# Mutational analysis of a minibinder against threonylcarbamoyl-AMP synthase

The target is threonylcarbamoyl-AMP synthase from Idiomarina loihiensis.

Target sequence: MADTWEAAHSAIKTGIIAYPTEAVFGLGCDPRNEVAVQKLLSLKQRPAEKGLILIAADYSQLLPYVEDSAIAQDKRFSVLSHWPGPVTLILPVRKGVSTLLTGGRDTIAVRVTAHEPARALCRELGHALVSTSANLTGQEPARTAAEVRQQFGDSVDWIMDESTGGAANPTRIINPLNNQVFRDDA

Starting binder sequence: MPSKIYRISVFENGKLVDEVDVPEEEVDSVLYKLEKRYLIELQPDGSNLSFSSYPEEVRNGYVNGRPQILFIYRRGDLEVKFSVLQL

This is the structural model for those sequences.
Amino acid sequence: MADTWEAAHSAIKTGIIAYPTEAVFGLGCDPRNEVAVQKLLSLKQRPAEKGLILIAADYSQLLPYVEDSAIAQDKRFSVLSHWPGPVTLILPVRKGVSTLLTGGRDTIAVRVTAHEPARALCRELGHALVSTSANLTGQEPARTAAEVRQQFGDSVDWIMDESTGGAANPTRIINPLNNQVFRDDA
Amino acid sequence: MPSKIYRISVFENGKLVDEVDVPEEEVDSVLYKLEKRYLIELQPDGSNLSFSSYPEEVRNGYVNGRPQILFIYRRGDLEVKFSVLQL
């Protein structure tokens, strides 16, 4: 519905949104808006050195952040064939990408999600989204829109009222170029 | 399980110009050879053009429930698209 998306477009301009992902709700914002990213980190009390995951509907939405030339052309399919899917990849980052996203590393954590509500949101907004679990420090991540509202109240400007994907565990995090595993899904 | 089979199709300005079916483990090497052929080695005017390492677009999706990745390169009026479709 067109009017369903008006609130999302309005909220993303300067604010924080919540939306369902594979396992839990995520909090997000426009990764191009450093003020919004800082607001999100402050809300979560999350140290900037941890960095943030970006999710997208297509790899093209991640090209402003990923240094694609650092992925060997004879490995491109094997890297990108994880997606769409519940796998977060650690990839080389473009110069100039905010350290609030990278945590000060020369890599960026990114995912082309297979969870359709999140994919539809990224397609509608036209860009990648920051994604971090929807929980305050020490609390369990929210798994419903109601739980997001209960934990965050007015600190979240828009909540997508759709279901998570039902996965029991957070996504795998791997570096597909050196096969390092940062988070296993078992 | 046997290796998944992928169809790599090459389109120049929307016209299919090459197609090959390969097992999953060969997709990267075959795709790389096709990219060299159609983006660097096969210029109509005899010139060698260096293309960007980057496609202009990469689309991840499905065709009738089967995973597909499209790699789309554009330069001036030329468009070369590589479709990698799981059969």

All structures and binding effects described here are computed, not measured.

## 1. Binder positions 48 and 62

With N to K at position 48 and Y to K at position 62, the binder is predicted to end up binding worse. Its loop residue N48 has no stable target contact, whereas Y62, on strand 3, rests against target P84. The mutant cannot be placed reliably on the target. Losing the ring against proline may matter, but neither mutation is isolated. The starting design is retained.

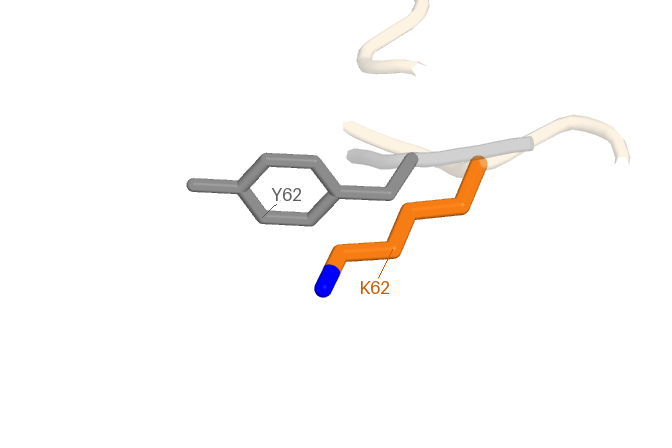
Y to K at position 62, with the old binder overlaid on the new pose, the old side chain gray and the new one orange; target residues, blue elsewhere, are too distant to draw. These views use one predicted model apiece and draw its polar contacts as dashes; the text goes by what most predictions agree on, which may be fewer bonds.

## 2. Binder position 71

The mutant with F to E at position 71 is set against the best design so far, and its modelled binding is inferior. Binder F71, on strand 4, lies against target L80; with glutamate, no dependable binding geometry emerges. A carboxylate probably suits this hydrophobic neighbour poorly, and F71 stays.

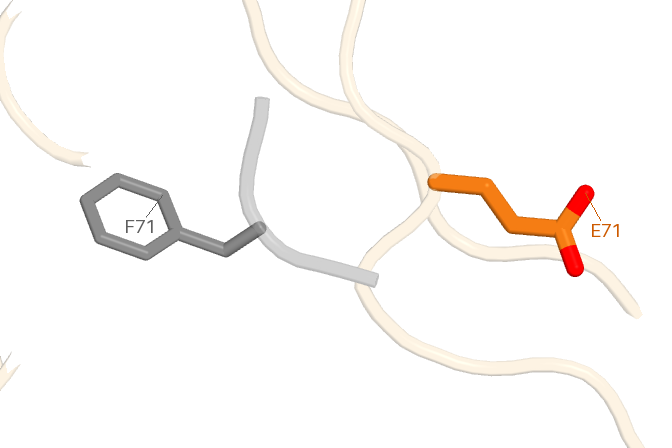
F to E at position 71, with the old binder overlaid on the new pose and no target residue near enough to draw.

## 3. Binder position 46

Predicted affinity after G to S at position 46 stands about level with that of the best design so far. Neither loop residue engages the target consistently. Elsewhere, binder E35 gains a salt bridge to target R76 and binder S52 a hydrogen bond to target Q73, while binder D28 loses one to target S78. The mutation is not kept.

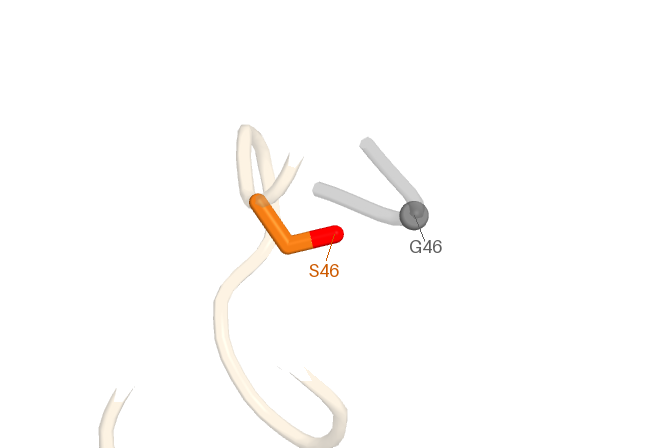
G to S at position 46, with the old binder superimposed on the new pose and no target residue in range.

## 4. Binder position 59

R to Y at position 59 versus the best design so far: stronger predicted binding. On binder strand 3, arginine only grazes target D58, whereas tyrosine packs against it. Binder F71 also gains contact with target R76. The ring plausibly offers a better packing surface than the flexible arginine, despite the latter's complementary charge. Y59 is carried forward.

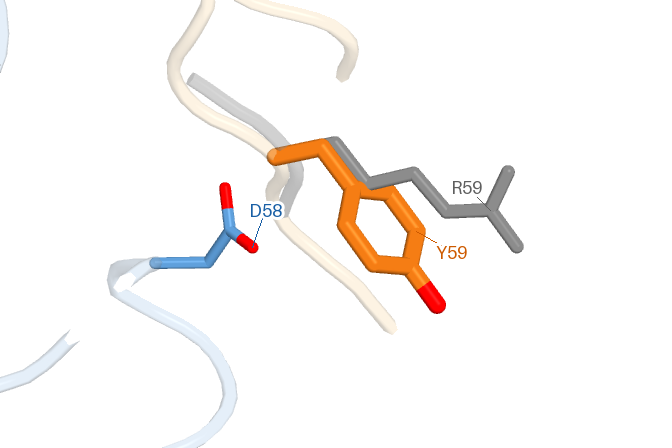
R to Y at position 59, beside target D58.

## 5. Binder positions 53 and 55

The computed effect on affinity of S to D at position 53 and P to E at position 55 is strongly beneficial. Binder S53 makes a backbone hydrogen bond to target Q73, and binder P55 touches target R76, yet neither replacement holds a target contact. Instead, binder E35 and F51 engage target Q73, and binder D28 trades packing on target F77 for S78. The interface appears to resettle, but the contacts do not explain so large a gain. Both mutations are adopted, with their separate contributions unknown.

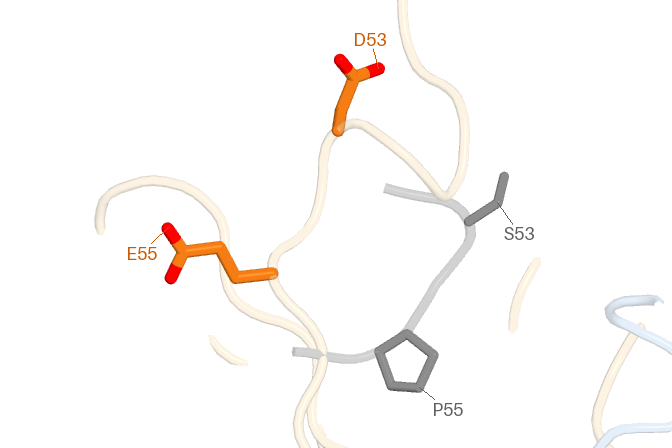
S to D at position 53 and P to E at position 55, with the old binder overlaid on the new pose and no target residue close enough to show.

## 6. Binder position 59

As for Y to H at position 59, the binder is expected to bind about as well as before. Histidine preserves the packing against target D58 and adds a hydrogen bond to it. Since both rings fare similarly, packing seems more important here than the extra bond. Y59 remains.

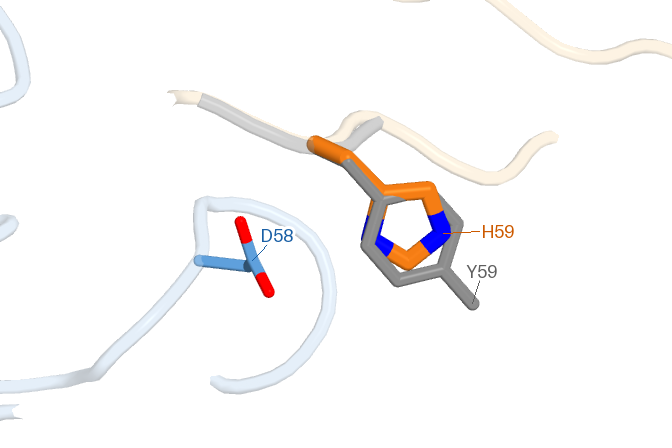
Y to H at position 59, beside target D58.

## 7. Binder positions 56 and 62

The mutant with E to R at position 56 and Y to K at position 62 is compared with the best design so far, and its predicted binding is slightly inferior. Binder E56 forms a salt bridge with target R76 but lies near the like-charged target D68. Arginine reverses the conflict, pairing with D68 while approaching R76, and also hydrogen bonds to target Q73. Binder K62 loses the contact with target P84. Either mutation could cause the small decline, and both are dropped.

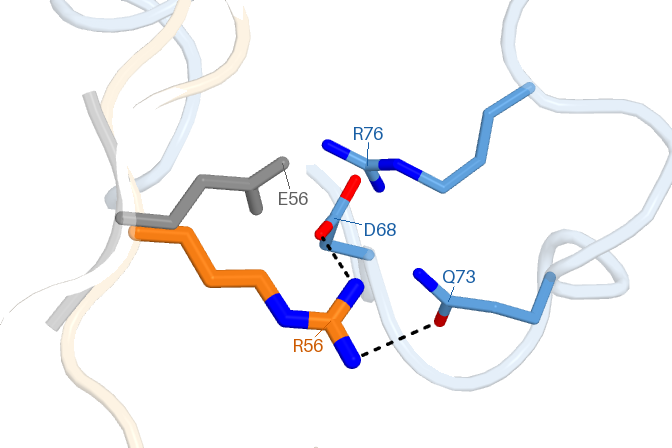
E to R at position 56, with target D68, Q73 and R76.

## 8. Binder positions 37 and 62

Modelled affinity after R to K at position 37 and Y to F at position 62 is roughly level with that of the best design so far. Position 37, on helix 1, has no lasting target contact in either form. Binder F62 maintains the packing against target P84, suggesting that the tyrosine hydroxyl is dispensable. Neither mutation is adopted.

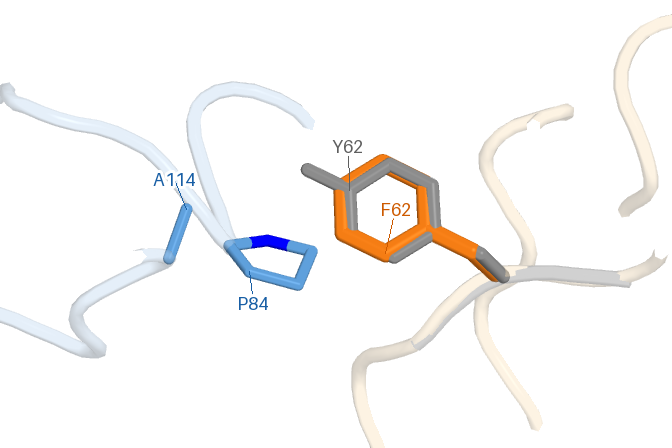
Y to F at position 62, with target P84 and A114.

## 9. Binder positions 51 and 60

F to Y at position 51 and N to V at position 60 versus the best design so far: weaker computed binding. Either ring at position 51 contacts target Q73. Binder V60 keeps the backbone hydrogen bonds to target D58 and R119 and the packing on target W83, P84 and V112. However, it cannot reproduce asparagine's side-chain bonds to the backbone of target Y59 and W83. Binder V58 also loses its backbone pairing with target S60. These losses point to position 60, although this mutant alone cannot establish that. Both mutations are discarded.

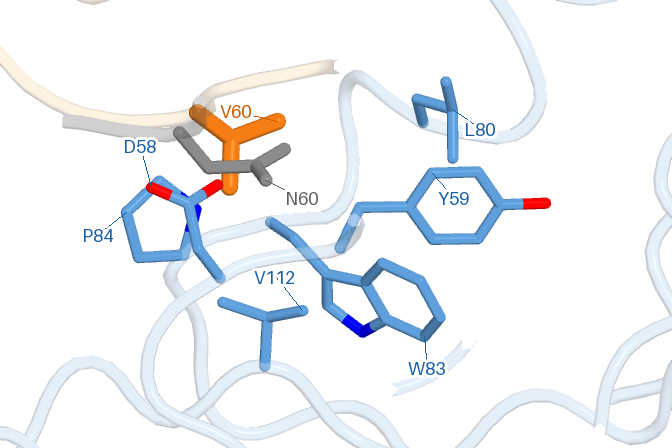
N to V at position 60, among target D58, Y59, L80, W83, P84 and V112.

## 10. Binder position 35

From E to N at position 35, essentially no effect on affinity is expected. Both residues hydrogen bond from binder helix 1 to target Q73, so a neutral polar group apparently serves as well as a charged one. E35 stays.

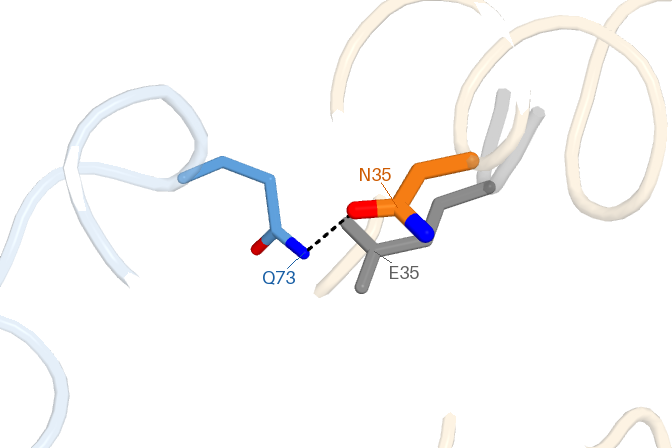
E to N at position 35, beside target Q73.

## 11. Binder positions 28 and 51

With D to V at position 28 and F to Q at position 51, the binder ends up with far worse predicted binding. Binder D28 hydrogen bonds to the backbone of target F77 and S78 and to the S78 side chain, as suits a carboxylate near the start of a helix. Valine cannot make these bonds and only brushes the surface. Binder Q51 loses the packing on target Q73, which binder Y32 and E35 also release. Both mutations may contribute, and neither is kept.

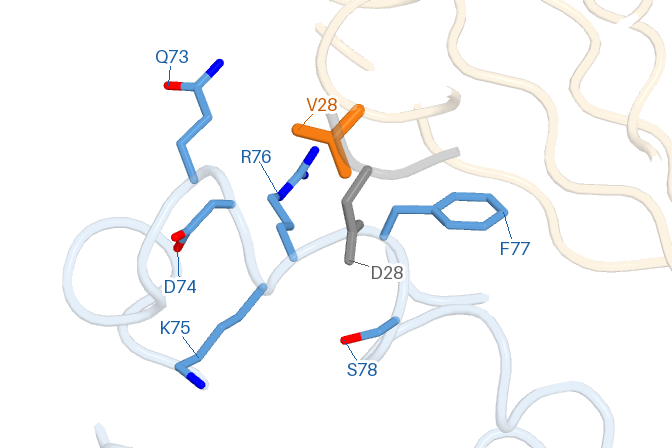
D to V at position 28, with target residues Q73 through S78.

## 12. Binder position 56

The mutant with E to Y at position 56 is set against the best design so far, and its computed binding is slightly superior. Tyrosine gives up the salt bridge to target R76 but packs against both target D68 and R76 and hydrogen bonds to the latter. A neutral polar ring probably avoids the repulsion that glutamate and arginine each meet between these opposite charges. Y56 is carried forward.

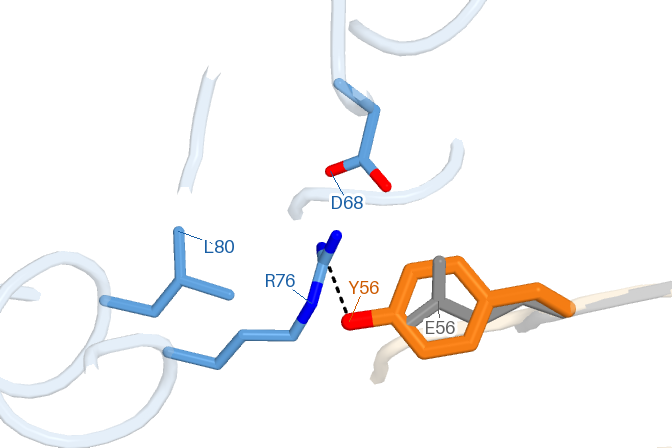
E to Y at position 56, with target D68, R76 and L80.

## 13. Binder positions 6 and 60

Predicted affinity after Y to V at position 6 and N to W at position 60 stands far below that of the best design so far. On binder strand 1, the shorter V6 loses contact with target F77. Binder W60 packs broadly and bonds to the backbone of target L80 and W83, but forfeits the hydrogen bonds to target D58, Y59 and R119. The pairing of binder V58 with target S60 again breaks. Tryptophan's bulk may displace strand 3, though its effect cannot be separated from that of V6. Both mutations are dropped.

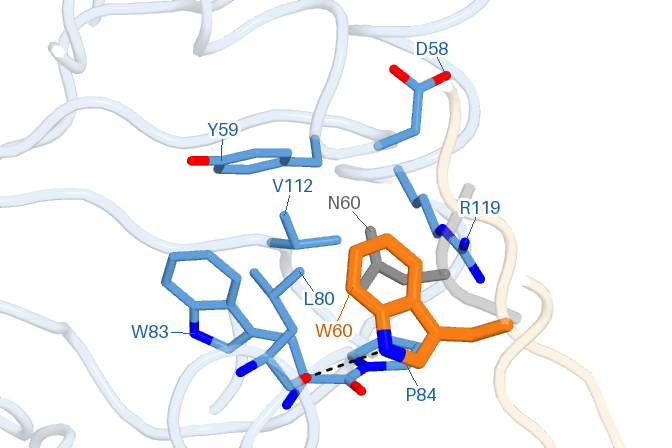
N to W at position 60, among target D58, Y59, L80, W83, P84, V112 and R119.

## 14. Binder position 51

F to Y at position 51 versus the best design so far: about equivalent in modelled binding. Both rings lie against target Q73, and F51 stays. This result suggests that valine at position 60 causes the decline in mutant 9, although the two backgrounds differ at position 56.

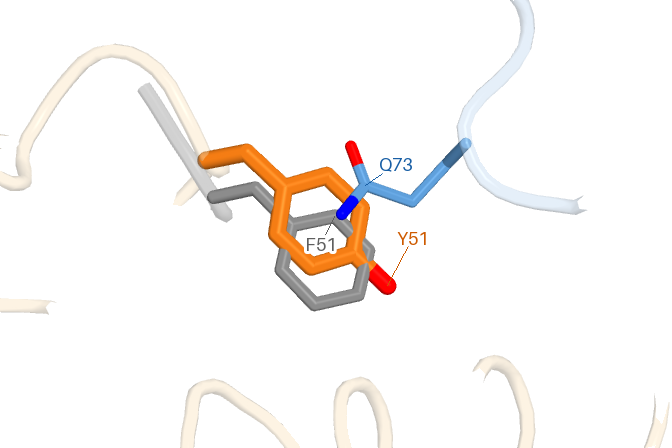
F to Y at position 51, beside target Q73.

## Final design

The best design overall is mutant 12, with far better predicted binding than the start and a confidently modelled interface. It carries S to D at position 53, P to E at position 55, E to Y at position 56 and R to Y at position 59.

Final binder sequence: MPSKIYRISVFENGKLVDEVDVPEEEVDSVLYKLEKRYLIELQPDGSNLSFSDYEYEVYNGYVNGRPQILFIYRRGDLEVKFSVLQL

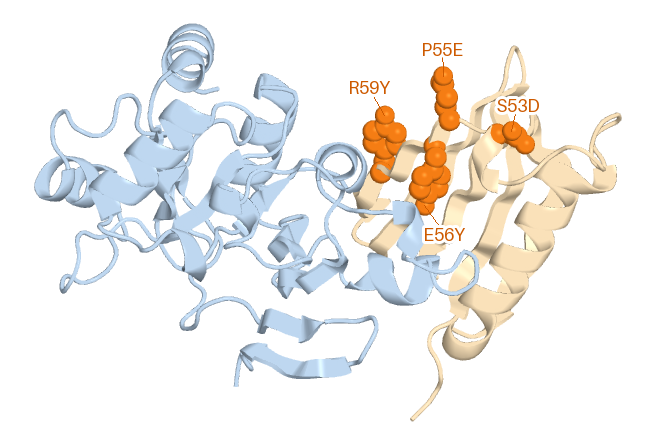
The final complex, with the target pale blue, the binder pale orange and side chains that differ from the start as orange spheres.

## What the target wants from a binder

The predictions favor polar anchors at binder D28, against target F77 and S78, and at binder N60, against target D58, Y59 and R119, alongside backbone pairing of binder V58 with target S60. Around them, binder Y6, V27, I69 and V84 provide hydrophobic cover for target F77.

They also favor rings at binder positions 51, 56, 59 and 62, facing target Q73, the D68/R76 pair, D58 and P84, respectively. Binder D53 and E55 are favored as a pair, for unclear reasons, and position 35 accepts either glutamate or asparagine.

The models argue against glutamate at binder position 71 and, mildly, against charge at position 56. On evidence from paired mutations, they also disfavor replacing the polar anchors with hydrophobic side chains or removing the rings at positions 6, 51 and 62.